Designing an antibody Fv against the ribonuclease P protein component

Target, the ribonuclease P protein component from Bacillota: MIVKKKFRLKKDQDFKQVIAANHVQKNRIFVVYSNANEMGYPRVGISVSKKVGSAVTRNRIRRQIRMMVDQIINLEESVDLLIIVRSEYLNGDFEKNSKKLYELIDVPRRIINE

Starting Fv, with the heavy (H:) and light (L:) chains each numbered sequentially: VH: QVQLQESGPGLVKPSETLSLTCTVSGGSISEPYIYWGWIRQPPGKGLEWIGSIDYDGYPEYNPSLKSRVTISVDTSKNQFSLKMNSMTAADTAVYYCARDVRVNPGGRLFWRSIVFAYWGQGTLVTVSS VL: QSALTQPPSVSGAPGQRVAISCTGSSANIGAGNYVHWYQQLPRTAPKLLIYGNSERPSGVPDRFSGSQSGTSASLVITGLQPEDEADYFCQSHDNSRGVLVFGTGTKVTVL

Modelled complex:
Amino acid sequence: MIVKKKFRLKKDQDFKQVIAANHVQKNRIFVVYSNANEMGYPRVGISVSKKVGSAVTRNRIRRQIRMMVDQIINLEESVDLLIIVRSEYLNGDFEKNSKKLYELIDVPRRIINE
Amino acid sequence: QVQLQESGPGLVKPSETLSLTCTVSGGSISEPYIYWGWIRQPPGKGLEWIGSIDYDGYPEYNPSLKSRVTISVDTSKNQFSLKMNSMTAADTAVYYCARDVRVNPGGRLFWRSIVFAYWGQGTLVTVSS
Amino acid sequence: QSALTQPPSVSGAPGQRVAISCTGSSANIGAGNYVHWYQQLPRTAPKLLIYGNSERPSGVPDRFSGSQSGTSASLVITGLQPEDEADYFCQSHDNSRGVLVFGTGTKVTVL
Repeated sequence: MIVKKKFRLKKDQDFKQVIAANHVQKNRIFVVYSNANEMGYPRVGISVSKKVGSAVTRNRIRRQIRMMVDQIINLEESVDLLIIVRSEYLNGDFEKNSKKLYELIDVPRRIINE
Repeated sequence: QVQLQESGPGLVKPSETLSLTCTVSGGSISEPYIYWGWIRQPPGKGLEWIGSIDYDGYPEYNPSLKSRVTISVDTSKNQFSLKMNSMTAADTAVYYCARDVRVNPGGRLFWRSIVFAYWGQGTLVTVSS
Repeated sequence: QSALTQPPSVSGAPGQRVAISCTGSSANIGAGNYVHWYQQLPRTAPKLLIYGNSERPSGVPDRFSGSQSGTSASLVITGLQPEDEADYFCQSHDNSRGVLVFGTGTKVTVL
């Protein structure tokens, strides 16, 4: 389960390292930074802007994002992910927001057509 | 078969704004993992990515051009467009629209890239008084 | 300046092998970003030739192959044909600049 403590990217130093690697993907709802790690498992950090709402609201959003990631993440993937939630998140429901996150981090293996 | 066709003026005066449209046929502009891009090539020279946009209207721009470029999408017309302000002679080029595909041949989450899978024919834009 | 450097030209006789290098840095190819290759025949739009370092779209002959090692990539054409005379461009993403970047281009001449 990606919600477990060992799968959390928590330290400011870890956040800085992932951002510094500068593998970034974005859309209207999310900014996702990623970097390889050597743990043998993924670590996920979630940043929600204070503009989004109260601490209670931001923690609810973090739980929703962890649920979304848990549906798609490979527990053997040695990757650090930092997911930054933009204010457009408030304009969607769980299903719409999940789809937009999956489009950034769950890319089909090959999509080249004739 | 997806096809792309650029349209717009071939001549633009210095300091004026270029406006180009790309019409997509044989497929929908609204596809996940697909972006719609603009690339230019000065005569006899190399290729420069200008920017790309997803069907939700979220653009990404070449930082060197960002201050004067706007890319937009009109899903109802199956079109996307380029607006470039403050044109100069250095902006004379063939302008291509392209269907950009996000690929992941190795299945790794953070090794993703954009490939320009299909190109329009290109349209020459000359900046001259 | 392009972040991806290619030789300006290479040449070979029909049937020979030619190789085109694409030299990048730790900010692009060396960061693990994939390399794609395009063929541009005279007065035409570029056409995708190789993607994801080494994958061929349908319709591209197997005499075209791509590889990547370290901060560089290579396109190899074996059994060179007269119709292979064209400009060839590599392309990747440069993480430090935040840009999709094309190589400087290589003209292949068939002798």

Every structure and binding outcome described here comes from computational prediction, not from measurement.

Step 1. Does H:Asp56 to Tyr improve binding, or is it a liability?

Result: It is predicted to be a severe liability, and the starting design remains the incumbent. In CDR-H2, the aspartate forms a salt bridge with target Lys100, and its backbone hydrogen bonds to target Arg28. The variant cannot be placed reliably, so its contacts are unknown. A bulky, neutral ring probably suits this basic patch less than a small acid does.

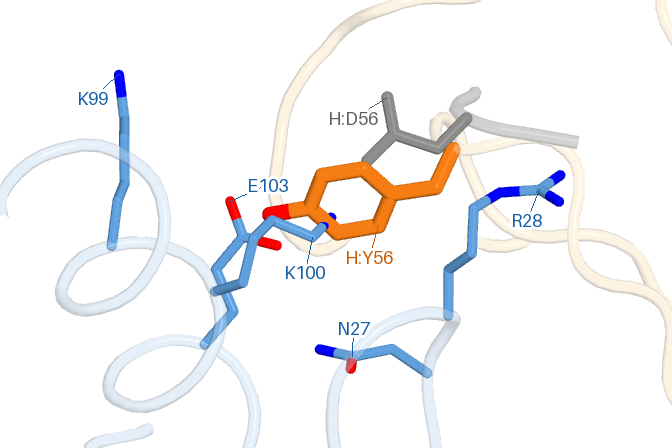
H:Asp56 to Tyr, laid onto the earlier pose near target Arg28 and Lys100, with the old side chain gray, the new one orange and target residues blue. Throughout, dashed lines are the polar contacts of just the one model drawn; the description keeps to bonds found in a majority of the models.

Step 2. Does L:Gly98 to Gln make the antibody bind the target better?

Result: Yes, predicted binding goes up, and the variant becomes the incumbent. Glycine at this CDR-L3 position has no lasting contact. Glutamine hydrogen bonds to the backbone and side chain of target Asn22 and rests against Val24, so the gain plausibly comes from an amide reaching partners that glycine cannot.

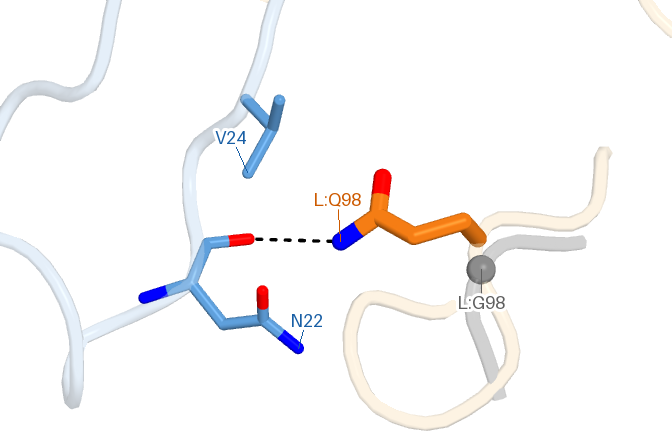
L:Gly98 to Gln, beside target Asn22 and Val24.

Step 3. Is the variant with H:Arg102 to Ile and H:Asn104 to Asp a poorer binder than the incumbent?

Result: Yes, it is modelled as poorer and is dropped. In CDR-H3, isoleucine keeps arginine's contact with target Val107 but loses its hydrogen bonds to Gln25 and the backbone of Glu103 and Leu104. Aspartate gives up asparagine's packing against target Val107 and its bond to that residue's backbone, and only grazes Arg109. Losing the amide donor may matter, but the two mutations cannot be judged separately.

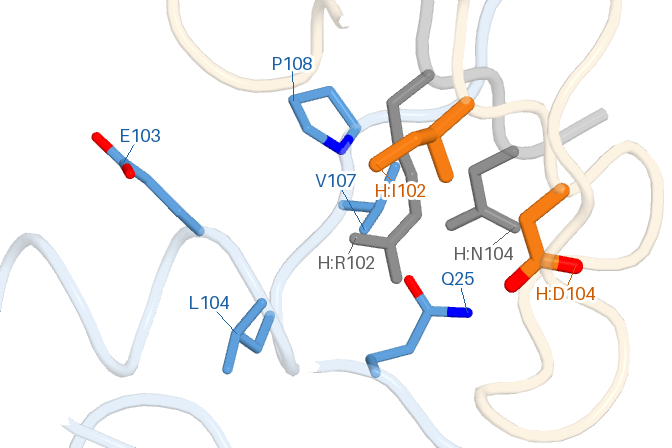
H:Arg102 to Ile and H:Asn104 to Asp, with target Gln25, Glu103, Leu104 and Val107.

Step 4. Do H:Tyr33 to Arg, H:Tyr58 to Arg and L:Ser58 to Gly improve binding, or are they a liability?

Result: Together they are a major predicted liability, and none is kept. In CDR-H1, H:Arg33 retains contact with target Pro108 and the Asp106 backbone but no longer packs against Glu103. In CDR-H2, H:Tyr58 lies along target Lys26, Asn27 and Arg28 and hydrogen bonds to Arg86, whereas arginine brings positive charge near Arg28 and Arg86. The CDR-L2 residue only brushes the target's C-terminal tail either way. Charge repulsion is a likely contributor, though it is not tested alone.

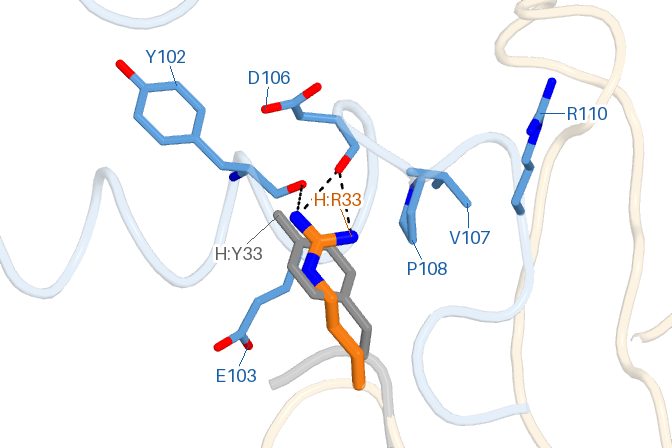
H:Tyr33 to Arg, near target Glu103, Asp106 and Pro108.

Step 5. Does H:Tyr33 to Asn make the antibody bind better?

Result: No, predicted binding stays about the same, and the incumbent stands. Tyrosine packs against target Glu103, Asp106 and Pro108 and bonds to the Asp106 backbone, while the shorter asparagine hardly reaches the surface. CDR-H3 contacts also shift, with H:Trp111 picking up target His23 and Ser34, which may offset the loss.

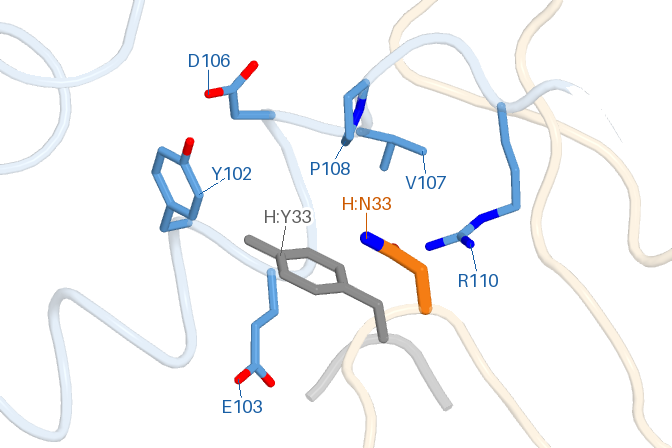
H:Tyr33 to Asn, near target Glu103, Asp106, Pro108 and Arg110.

Step 6. Is the variant with H:Asp56 to Tyr and L:Tyr51 to Phe a poorer binder than the incumbent?

Result: Yes, it is predicted to be far poorer and is discarded. In the incumbent, H:Asp56 pairs with target Lys100, and the framework residue L:Tyr51 touches target Ile112. The variant has no dependable pose. The heavy-chain mutation, damaging alone in step 1, could explain the whole decline, leaving the phenylalanine's effect unknown.

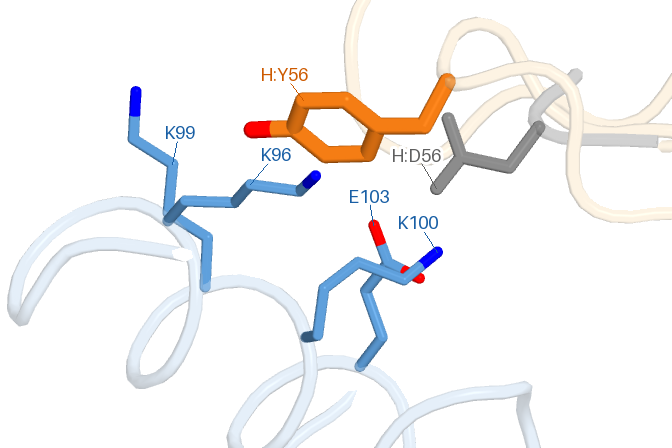
H:Asp56 to Tyr, with target Lys96, Lys99, Lys100 and Glu103.

Step 7. Do H:Pro32 to Arg and H:Val103 to Ile improve binding, or are they a liability?

Result: They improve predicted binding, and both join the incumbent. In CDR-H1, proline simply rests against target Glu103, while arginine adds a salt bridge to it and a hydrogen bond to the Lys99 backbone. In CDR-H3, isoleucine contacts target Ile112 just as valine does, and H:Phe110 gains contact with target Ile105. The charge pair is an appealing explanation, but either mutation could contribute.

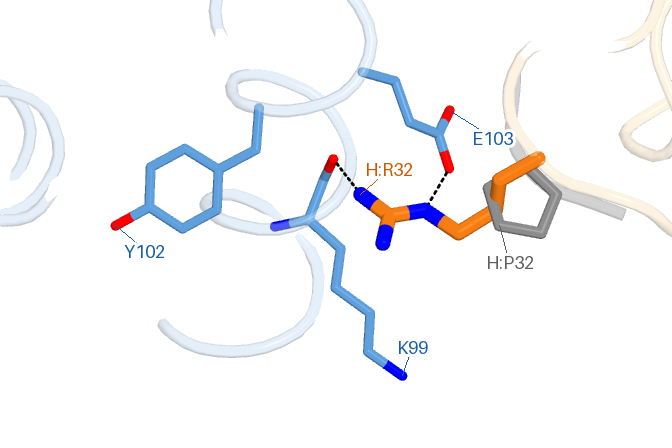
H:Pro32 to Arg, beside target Lys99, Tyr102 and Glu103.

Step 8. Do H:Tyr55 to Asp, H:Arg102 to Val and L:His93 to Lys make the antibody bind better?

Result: Yes, computed binding goes up, and all three are carried forward. In CDR-H2, aspartate trades tyrosine's hydrogen bond with target Glu103 for a salt bridge to Lys100, although it sits near Glu103's like charge. Valine keeps contact with target Val107 but loses arginine's hydrogen bonds, with H:Arg112 now bonding to target Gln25 instead. In CDR-L3, lysine bonds to the backbone of target Val24, where histidine has no stable contact. The gain belongs to the combination.

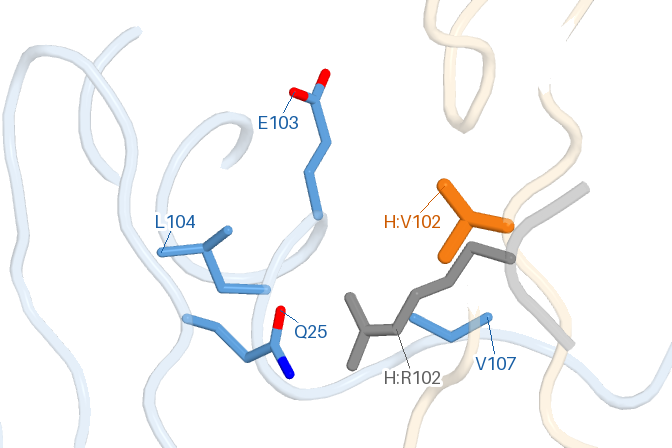
H:Arg102 to Val, with target Gln25, Glu103, Leu104 and Val107.

Step 9. Is the variant with H:Arg32 to Ile and L:Asn95 to Ala a poorer binder than the incumbent?

Result: Yes, it is expected to bind less well and is set aside. Isoleucine lies against target Lys99 and Glu103 but cannot form arginine's hydrogen bond or salt bridge. In CDR-L3, asparagine packs against target Asn22 and bonds to it through its own backbone, while alanine only skims it. Either loss of polar contacts could be responsible.

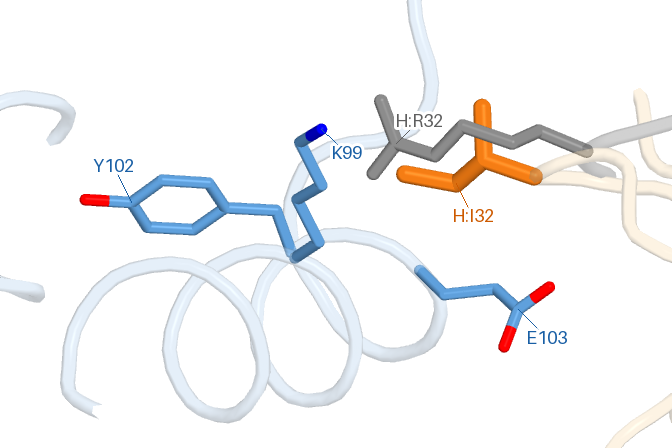
H:Arg32 to Ile, beside target Lys99, Tyr102 and Glu103.

Step 10. Do H:Asn104 to Trp and L:Ala31 to His improve binding, or are they a liability?

Result: They are a predicted liability, so the incumbent stays. Tryptophan still touches target Val107 but lacks asparagine's hydrogen bond to its backbone. Nearby, the backbone bonds from H:Pro105 to target Arg109 and from H:Phe110 to target Ile105 disappear. In CDR-L1, histidine preserves alanine's backbone bond to target His23. This suggests, without proving, that the large ring disturbs CDR-H3.

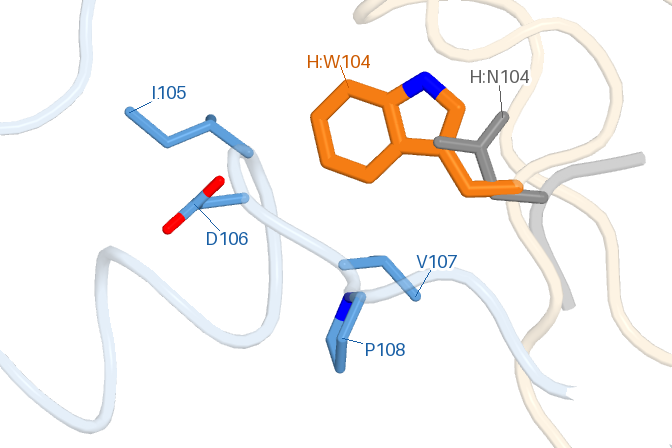
H:Asn104 to Trp, near target Ile105, Asp106, Val107 and Pro108.

Step 11. Do H:Asn104 to Ile and H:Phe110 to Lys make the antibody bind better?

Result: No, it is predicted to bind much worse, and neither is kept. In CDR-H3, phenylalanine nestles among target Ile73, Glu77, Val79, Leu81 and Ile105, whereas lysine finds no persistent partner. Isoleucine touches target Val107 without asparagine's hydrogen bond. A charge probably fits poorly in phenylalanine's largely hydrophobic site, though the missing amide may share the blame.

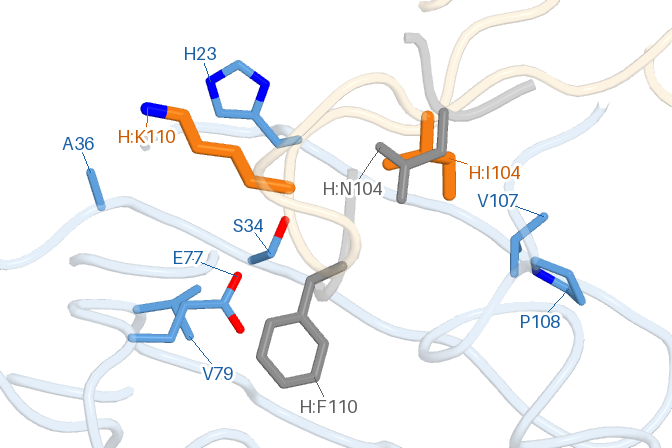
H:Phe110 to Lys and H:Asn104 to Ile, with target Glu77, Val79 and Val107.

Step 12. Is the H:Leu109 to Arg variant a poorer binder than the incumbent?

Result: No, it is modelled as about equivalent, and leucine stays. This CDR-H3 leucine contacts target Ile73 and Asp106. Arginine forms salt bridges with target Glu77 and Asp106 and bonds to the Ile72 backbone, but the loop's backbone bonds to target Arg109 and Ile105 are lost. The gains and losses may cancel.

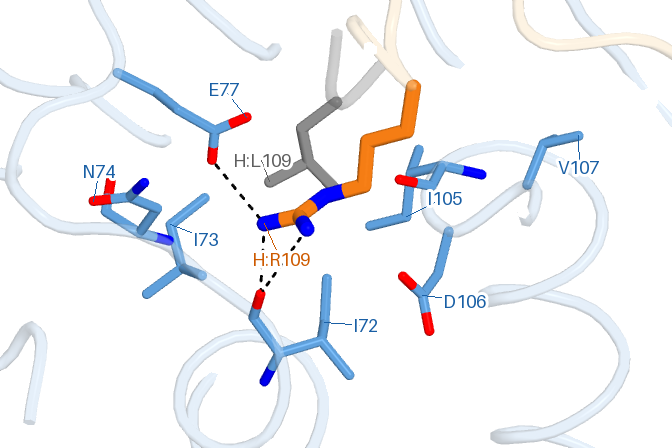
H:Leu109 to Arg, among target Ile72, Ile73, Glu77, Ile105 and Asp106.

Step 13. Does L:Lys93 to Tyr improve binding, or is it a liability?

Result: It is a liability in the prediction, so lysine is retained. Tyrosine loses lysine's hydrogen bond to the backbone of target Val24 and makes no stable replacement. Contacts from L:Ala31 to target His23 and from L:Gln98 to target Val24 also go. Lysine's long, flexible side chain appears to help hold the light chain against this strand.

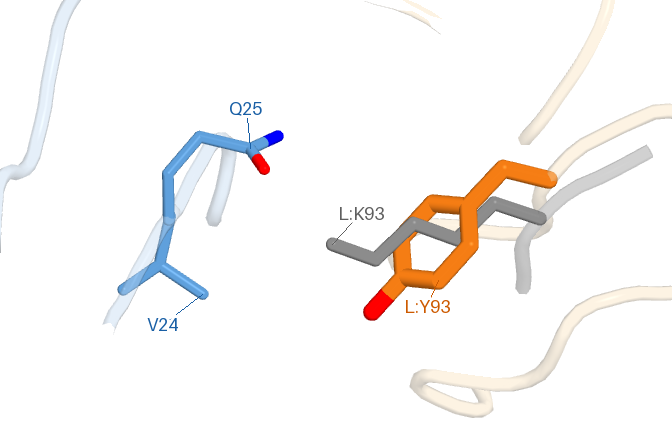
L:Lys93 to Tyr, beside target Val24 and Gln25.

Step 14. Does H:Arg108 to His make the antibody bind better?

Result: No, computed binding stays about level, and the incumbent is unchanged. This CDR-H3 arginine only grazes target Glu77, while histidine hydrogen bonds to it. Elsewhere, L:Lys47 gains a salt bridge with target Glu114. The contacts do not explain why no benefit follows.

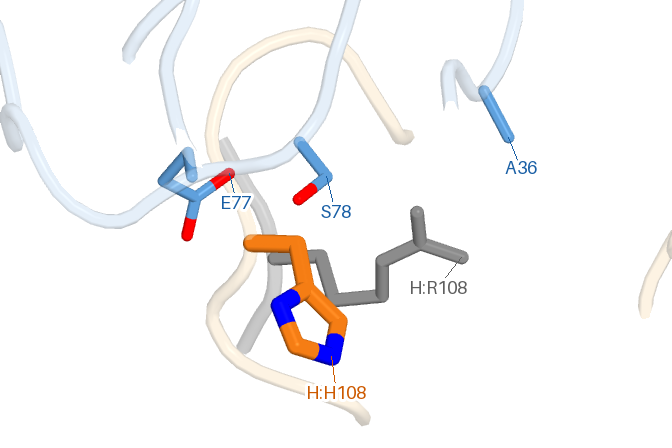
H:Arg108 to His, near target Ala36, Glu77 and Ser78.

Step 15. Is the H:Phe110 to Pro variant a poorer binder than the incumbent?

Result: No, it is predicted to be roughly equivalent, and phenylalanine stays. Proline keeps contact with target Val79 and adds Ser34, but gives up phenylalanine's other packing and its backbone bond to target Ile105. Alongside step 11, this suggests that nonpolar character matters more here than an aromatic ring.

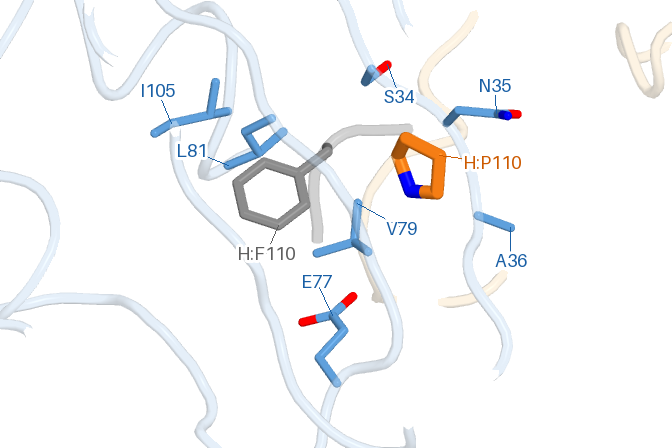
H:Phe110 to Pro, with target Ser34, Val79, Leu81 and Ile105.

The best design overall is the incumbent from step 8, which has a confidently modelled interface and is predicted to bind far better than the start. It carries H:Pro32 to Arg, H:Tyr55 to Asp, H:Arg102 to Val, H:Val103 to Ile, L:His93 to Lys and L:Gly98 to Gln.

Final Fv: VH: QVQLQESGPGLVKPSETLSLTCTVSGGSISERYIYWGWIRQPPGKGLEWIGSIDDDGYPEYNPSLKSRVTISVDTSKNQFSLKMNSMTAADTAVYYCARDVVINPGGRLFWRSIVFAYWGQGTLVTVSS VL: QSALTQPPSVSGAPGQRVAISCTGSSANIGAGNYVHWYQQLPRTAPKLLIYGNSERPSGVPDRFSGSQSGTSASLVITGLQPEDEADYFCQSKDNSRQVLVFGTGTKVTVL

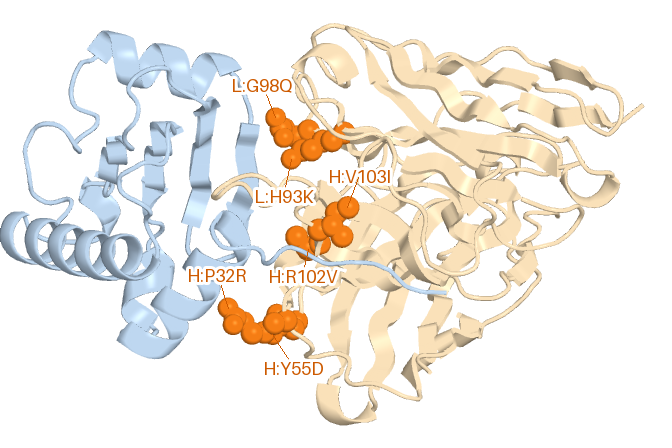
The final complex, with the target pale blue, the antibody pale orange and side chains that differ from the start as orange spheres.

What does this target want from a binder? Along the helix bearing target Lys96, Lys100 and Glu103, the predictions favor complementary charges: H:Asp54, H:Asp55 and H:Asp56 facing the lysines, and H:Arg32 facing the glutamate. At target Asn22 to Val24, they favor long hydrogen bond donors, with L:Lys93 and L:Gln98 each supported by a single mutation.

In CDR-H3, the favored design sets nonpolar H:Val102, H:Ile103 and H:Phe110 against target Val107, Ile112 and the patch around Val79. It also keeps the small amide of H:Asn104 at the target Val107 backbone and, in CDR-H2, the ring of H:Tyr58 beside target Arg28 and Arg86. These preferences rest mostly on combined mutations and are less certain.

The predictions argue against tyrosine in place of H:Asp56 or L:Lys93 and, more tentatively, against replacing H:Asn104 or putting a positive charge in place of H:Tyr58 or H:Phe110. H:Tyr33, H:Arg108, H:Leu109 and H:Phe110 each tolerate a substitution without predicted gain, even where it adds hydrogen bonds or salt bridges.